Researcher: The surface to be covered is on the bacterial nitrogen regulatory protein P-II: an exposed strand edge, with helices and loops on either side. An 82-residue minibinder lays two helices across it and pairs a short strand with that edge.

The target sequence: MKKIEVIIRPEKLDDLKKILSKNEYSGLTVMSAMGCGHQKGFKNPEFEKLGLSINLLPKLYVMTIVWDEDLESILSQMVEKLSTGSVGDGKVFVSDIEDVMRIRTGERGRDIL

The starting binder: SQEALKALGRMMLQAAKEMKGYLQKTLEKVKDEDPDLAAMLREMLAGNDQRQRNLKARINAPEVTMEELMAQASVQATIPNQ

Folding the sequences together gives this model.
């Protein structure tokens, strides 16, 4: 099983859910976050008055678990559907998961998805 | 300094207002076709509204701490396993 952690533009969440919904997945955990962006074009005037060059942009952090065999298809669709070609499109982090358990039932592994 | 902390708080508030706009737009797009996502978006919107109220209160207080601001840095929601 693979854990997928994604940082995306907020407006791409429904596209991401559609990609994942084509396959089995563990459900979604979504966190609204603030990214210190390298994106240009907007700056906070109050921080500029203080001589600070920092900007916070809204981002979503999304976590789910998928089957190993579905990973490459999911990543390919993420590039196709989530990319704008601009700085700030986000990142995907992939890691191996040895096991997963539903706390309510004690169900483990493939029984979870 | 309090001036810098309150400026950070206002920057966080602005980001939360922008997030609200994105969440509302997505909710309007999916509310009739994806009930699980719509439910999660409503939960996120409620948490984000509370975050904005908390930030406004801390910005308007005589003093604010970094810990109080960082408590408002994120809002979380889940879609259950299918």
């Amino acid at each position: 099983m693979k854990k997928i952690e994604v940082i995306i533009r907020p407006e791409k969440l429904d596209d991401l859910k559609k990609i994942l919904s084509k396959n089995e997945y563990s459900g979604l955990t979504v966190m609204s976050a603030m990214g210190c962006g390298h994106q240009k074009g907007f700056k906070n005037p109050e921080f500029e008055k203080l001589g600070l060059s920092i900007n916070l942009l809204p981002k979503l952090y999304v976590m789910t678990i998928v089957w190993d065999e579905d990973l490459e298809s999911i990543l390919s669709q993420m590039v196709e559907k989530l990319s704008t070609g601009s700085v700030g499109d986000g990142k995907v982090f992939v890691s191996d998961i040895e096991d997963v358990m539903r706390i309510r039932t004690g169900e483990r592994g493939r029984d979870i998805l | 300094s309090q001036e810098a902390l309150k400026a950070l708080g206002r920057m966080m508030l602005q980001a939360a207002k922008e997030m609200k706009g994105y969440l509302q737009k997505t909710l309007e797009k999916v509310k009739d076709e994806d009930p699980d996502l719509a439910a999660m978006l409503r939960e996120m919107l409620a948490g984000n509204d509370q975050r904005q109220r908390n930030l406004k209160a801390r910005i308007n207080a005589p003093e604010v701490t970094m810990e109080e601001l960082m408590a408002q840095a994120s809002v979380q929601a889940t879609i259950p396993n299918q």

Modeller: All the structures and changes in binding discussed here are predicted, not measured.

Researcher: Is binding impaired by the binder mutations L8R+R10A+M40E?

Modeller: Yes, it is predicted to be severely impaired, so the start remains the working design. In the binder's first helix, Arg8 loses leucine's contact with target Phe47, and Ala10 touches that ring but gives up the salt bridge to target Glu46. In the second helix, Glu40 abandons target Leu13 and Val30. Charges probably suit these hydrophobic spots poorly, though no single mutation can be blamed.

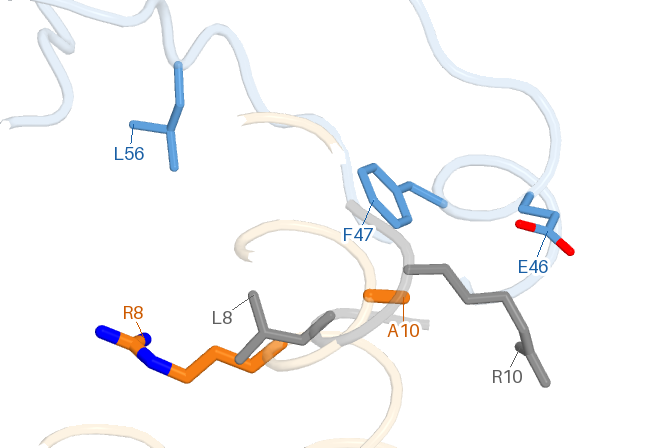
R10A and L8R near target Glu46, Phe47 and Leu56, with old side chains gray, new ones orange and target residues blue. Dashes in these pictures mark polar contacts in a single prediction; the discussion ignores those that don't recur across predictions.

Researcher: How does D34A affect the thermodynamic favourability of binding?

Modeller: It goes down in the prediction. The binder's loop residue Asp34 forms a salt bridge with target Lys17, while alanine makes no lasting contact. Binder Asp36 pairs with that lysine instead, apparently without making up the loss.

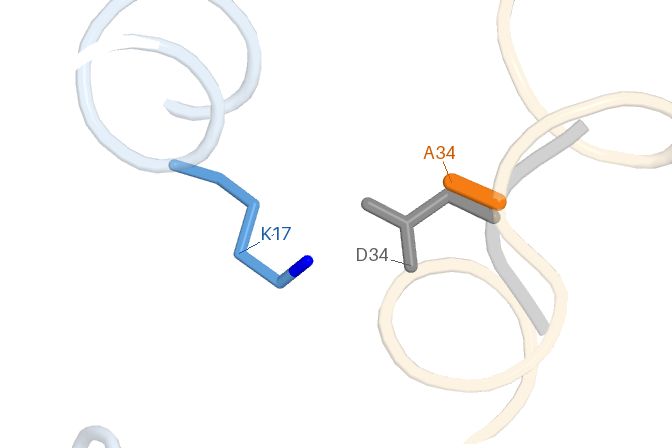
D34A beside target Lys17.

Researcher: Would the A15T variant be preferred over the working design?

Modeller: Yes, it is predicted to bind better, and it becomes the working design. In the first helix, Ala15 touches only target Met34. Threonine keeps that contact, reaches target Leu57 and Pro58, and hydrogen-bonds to the backbone of target Leu56. A little more bulk and a hydroxyl seem useful in this setting.

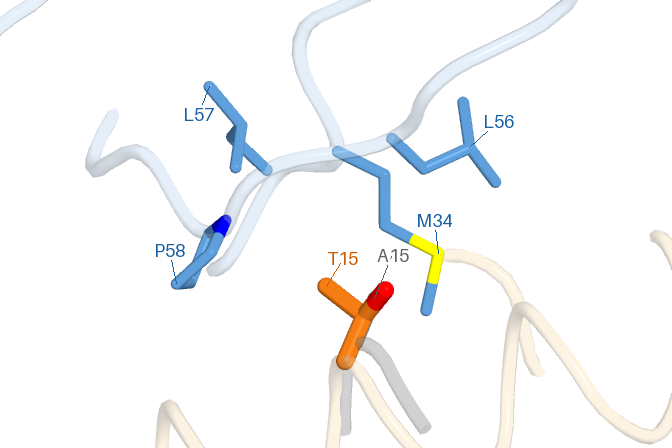
A15T among target Met34, Leu56, Leu57 and Pro58.

Researcher: Estimate whether A4I improves, impairs or maintains binding.

Modeller: It likely improves binding, by the prediction, and is carried forward with A15T. Early in the first helix, Ala4 only grazes target Phe47 and Leu50, and isoleucine also brushes target Leu52. A larger hydrophobic group plausibly suits that patch, but the contacts are light. Elsewhere, target Ser32 gains a hydrogen bond with binder Val75's backbone and loses one with binder Arg51.

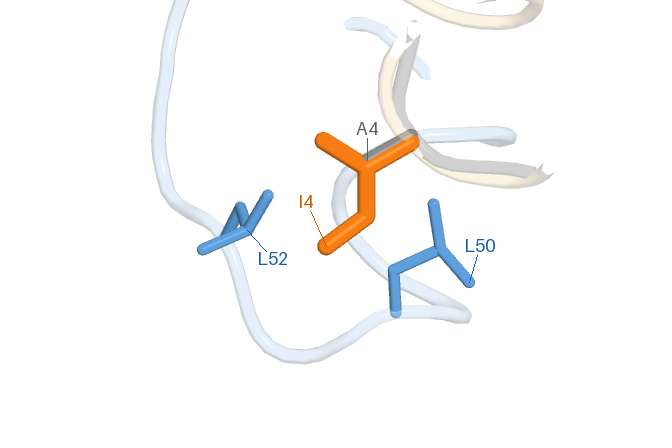
A4I beside target Leu50 and Leu52.

Researcher: Does A7F impair binding?

Modeller: Yes, the computed loss is large. Either side chain lies against target Glu46 and Phe47 from the first helix, but with phenylalanine, binder Arg10 and Met11 lose their packing against target Glu46 and Asn44, respectively. The ring may crowd a spot that fits only something small.

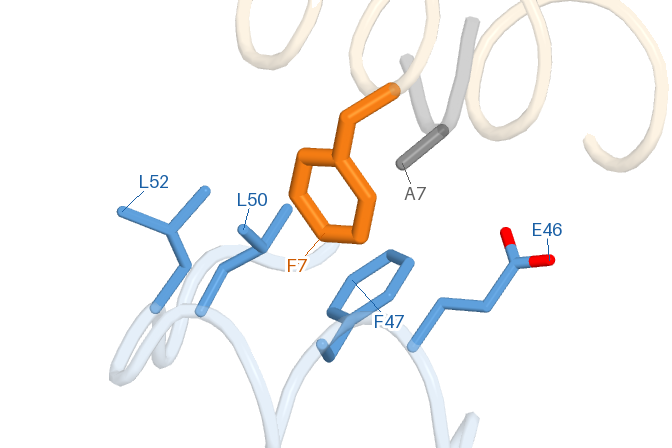
A7F with target Glu46, Phe47, Leu50 and Leu52.

Researcher: What happens to the favourability of binding with T15Y?

Modeller: It is predicted to fall sharply. Tyrosine lies along target Leu56, Leu57 and Pro58 but loses threonine's contact with target Met34, and the recently gained bond from binder Val75 to target Ser32 disappears. The ring is probably too large to sit where threonine does.

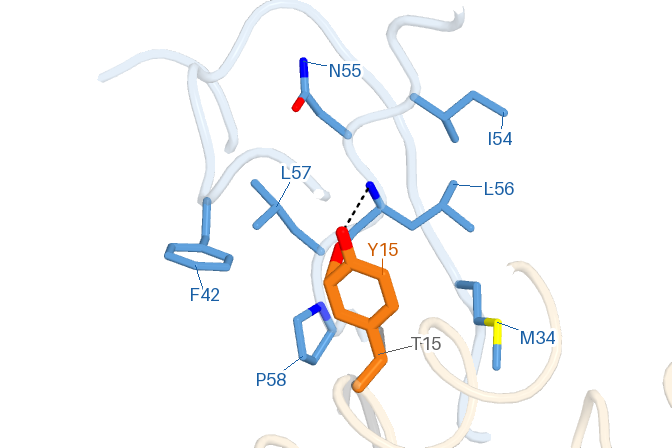
T15Y with target Met34, Leu56, Leu57, Pro58 and their neighbours.

Researcher: Would I79M be preferred for engaging the target?

Modeller: No, neither is expected to bind better, so Ile79 stays. Both residues touch target Lys17 and Leu28 from the binder's strand and keep the backbone hydrogen bond to Leu28. That bond needs no particular side chain, which may explain why a similar hydrophobic one serves equally well.

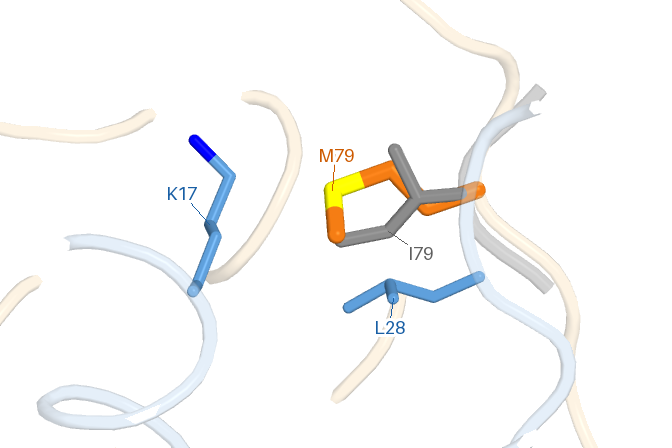
I79M against target Lys17 and Leu28.

Researcher: Is S74D likely to improve, impair or maintain binding?

Modeller: The prediction is that it impairs binding. Ser74, in the loop before the binder's strand, skims target Met31 and Ser32, and aspartate skims only Ser32. Binder Asn81 also loses contact with target Ser26. Bringing a charge near the interface without a partner may be the cost.

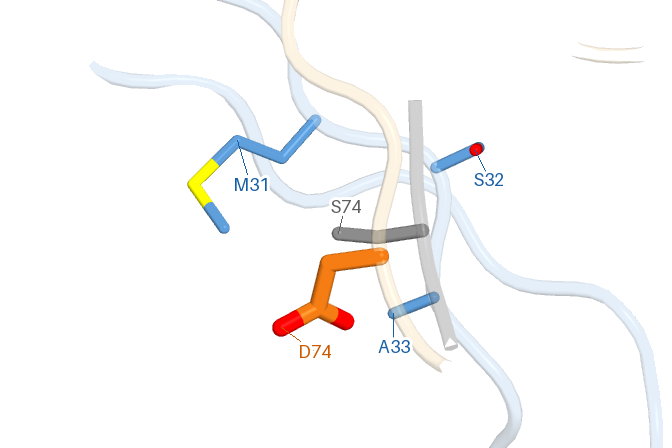
S74D near target Met31, Ser32 and Ala33.

Researcher: Is binding impaired by N81S?

Modeller: No, modelled binding is preserved, though with no gain the mutation is not kept. In the binder's tail, serine rests on target Ser26 as asparagine does, and binder Gln82 picks up target Tyr25. Either small polar residue seems adequate.

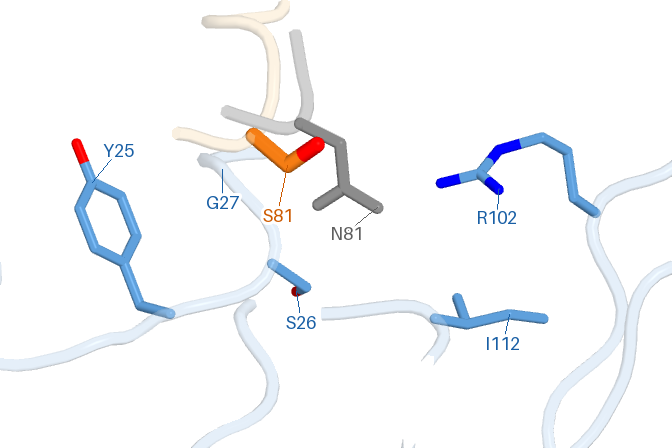
N81S with target Tyr25, Ser26, Gly27, Arg102 and Ile112.

Researcher: How is the favourability of binding affected by M19L+T26H+Q76W?

Modeller: It drops steeply in the prediction. In the first helix, Met19 spans target Pro10, Ser32, Pro58 and Leu60, whereas the shorter, branched leucine reaches only the prolines. Farther along, His26 keeps threonine's contact with target Asp14, bonds to its backbone and adds target Leu13. On the strand, Trp76 adds target Thr29 to glutamine's contact with Met31. Binder Asp34 also ends up near the like-charged target Asp14. That repulsion or the thinner packing at position 19 could outweigh the additions, but the effects cannot be separated.

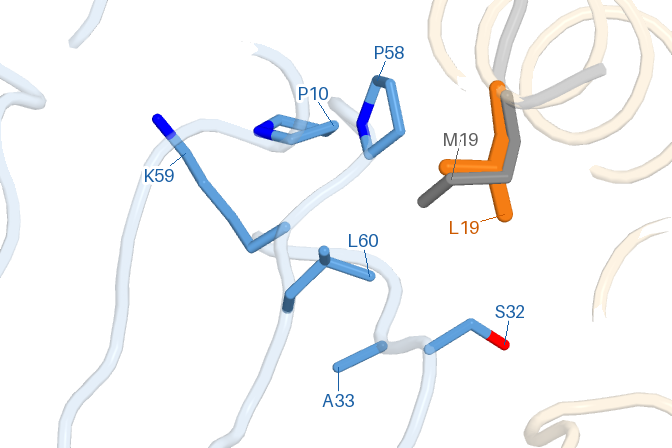
M19L among target Pro10, Ser32, Pro58, Leu60 and their neighbours.

Researcher: Would the L41A variant be preferred?

Modeller: No, the working design is predicted to bind better. Leu41, in the second helix, makes only glancing contact with target Leu13. Alanine loses it, and binder Thr26 comes away from target Asp14. The leucine may help hold the binder's helices in position.

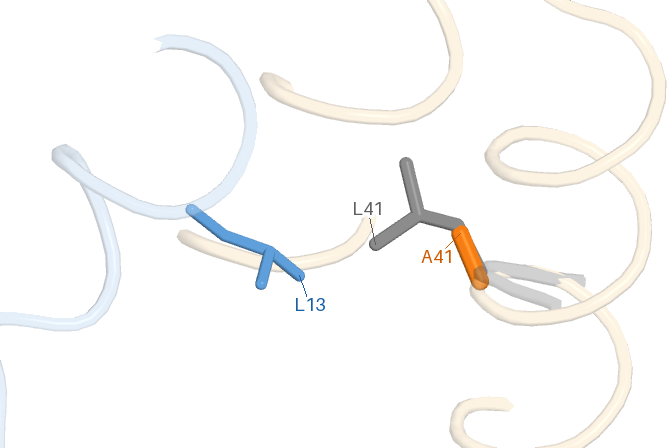
L41A near target Leu13.

Researcher: What is your estimate for M12F+T15W+M19Y?

Modeller: Binding is expected to be greatly impaired. Binder Phe12 loses methionine's contact with target Met34, while Trp15 keeps Met34 but trades target Pro58 for Leu56. Binder Tyr19 hydrogen-bonds to the backbone of target Ala33 and Lys59 but leaves Pro10, and binder Tyr22 loses target Pro58. So many rings on one helix face probably overfill the interface, despite the new bonds.

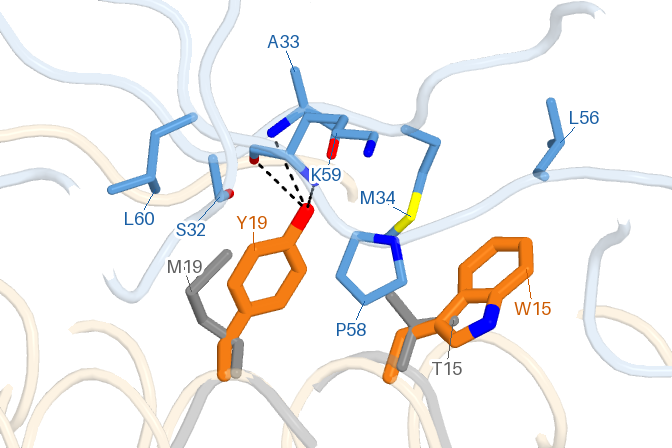
M19Y and T15W with target residues including Ala33, Met34, Leu56, Pro58 and Lys59.

Researcher: Is binding impaired by M11E+M40L+R51Q?

Modeller: Not at all; it is predicted to be enhanced, and all three join the working design. In the first helix, Met11 lies against target Asn44, Phe47, Ile54, Asn55 and Leu56. Glutamate gives up Ile54 and Asn55 but hydrogen-bonds to Asn44 and the Leu56 backbone. In the second helix, Leu40 retains the hydrophobic contact with target Val30, and Gln51 grazes target Met34 as well as Ser32, which arginine already skims. The new hydrogen bonds are a plausible cause, though no variant isolates M11E.

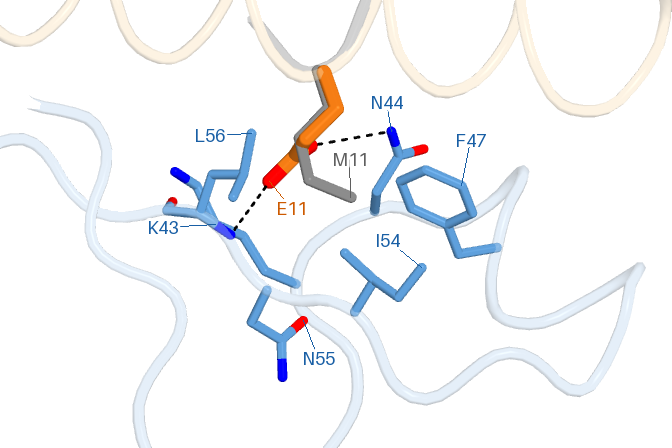
M11E with target Asn44, Phe47, Leu56 and their neighbours.

Researcher: How does T26H+I79L+P80Q change the favourability of binding?

Modeller: Computed favourability goes down. Binder His26 keeps target Asp14, adds Glu11 and Leu13, and bonds to the backbone of target Pro10. Binder Leu79 keeps its backbone bond to target Leu28 but no longer packs against it. In the tail, Gln80 brushes target Ser26 where proline brushes Gly27. Looser strand packing or the loss of proline's rigidity may be responsible, and histidine cannot be cleared either.

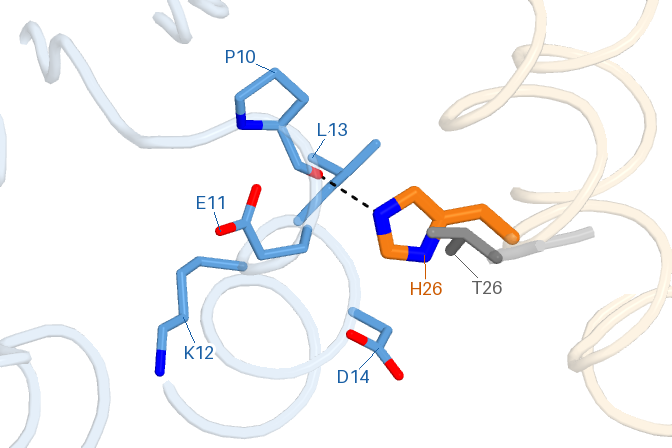
T26H beside the target stretch from Pro10 to Asp14.

Researcher: Would T15A be preferred over the working design?

Modeller: No, predicted binding is about equal, and Thr15 stays. Alanine holds on to target Met34 and Leu56 but loses Leu57 and Pro58. Threonine's earlier advantage thus seems to depend on its surroundings. It perhaps matters less now that binder Glu11 bonds to the backbone of target Leu56.

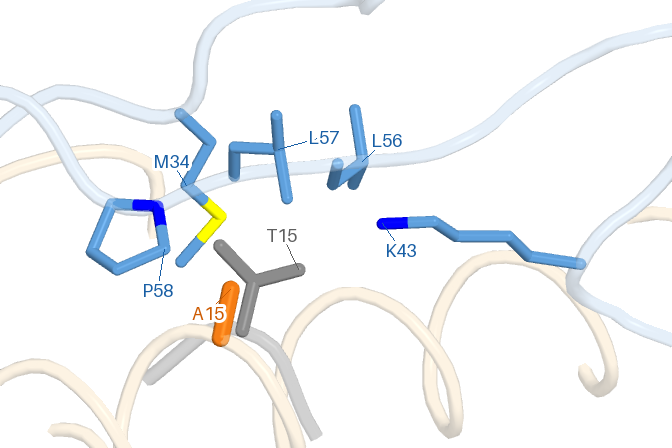
T15A with target Met34, Lys43, Leu56, Leu57 and Pro58.

Researcher: Estimate whether E11Q improves, impairs or maintains binding.

Modeller: It is expected to maintain binding, so Glu11 stays. Glutamine makes the same hydrogen bonds to target Asn44 and the Leu56 backbone, and still touches target Phe47. This suggests that the negative charge is dispensable as long as those bonds form.

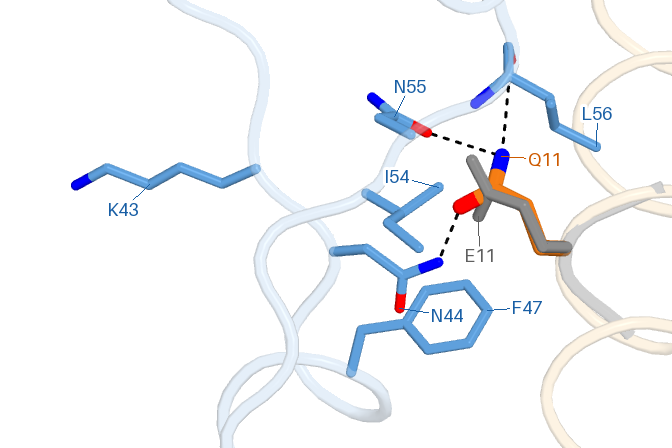
E11Q with target Asn44, Phe47, Leu56 and their neighbours.

Researcher: Which design is best overall?

Modeller: The one carrying A4I+M11E+A15T+M40L+R51Q. It is predicted to bind far better than the start, and its interface is modelled with confidence.

Its sequence: SQEILKALGREMLQTAKEMKGYLQKTLEKVKDEDPDLAALLREMLAGNDQQQRNLKARINAPEVTMEELMAQASVQATIPNQ

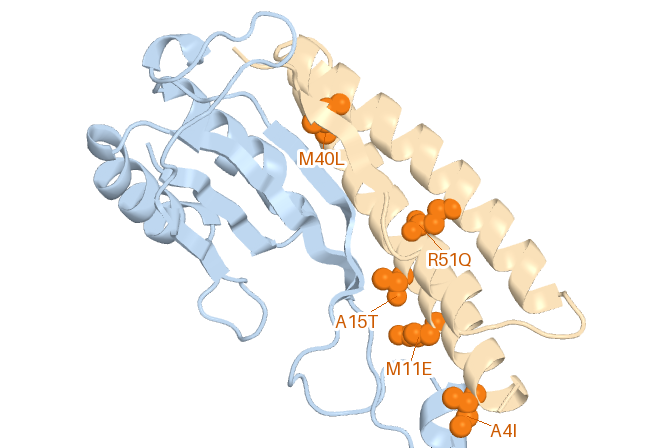
The whole final complex, with the target pale blue, the binder pale orange and the side chains that differ from the start as orange spheres.

Researcher: So what does this target want from a binder?

Modeller: Along the binder's first helix, the predictions favour a larger hydrophobic residue at 4, alanine at 7, glutamate or glutamine at 11 to bond with target Asn44 and Leu56, and threonine or alanine at 15 against target Met34. The best design also keeps Leu8 on target Phe47, Arg10 paired with target Glu46, and the flexible Met19 between target Pro10 and Leu60, though these are changed only in combinations.

Beyond that helix, they favour an acid at 34 for target Lys17, leucine at 41 and probably a hydrophobic residue at 40 over target Val30. Binder Val75, Ala77 and Ile79 pair through their backbones with target Ser32, Val30 and Leu28, and methionine also serves at 79. They disfavour aromatic rings at 7 and 15, aspartate at 74 and, less certainly, charges at 8 and 40.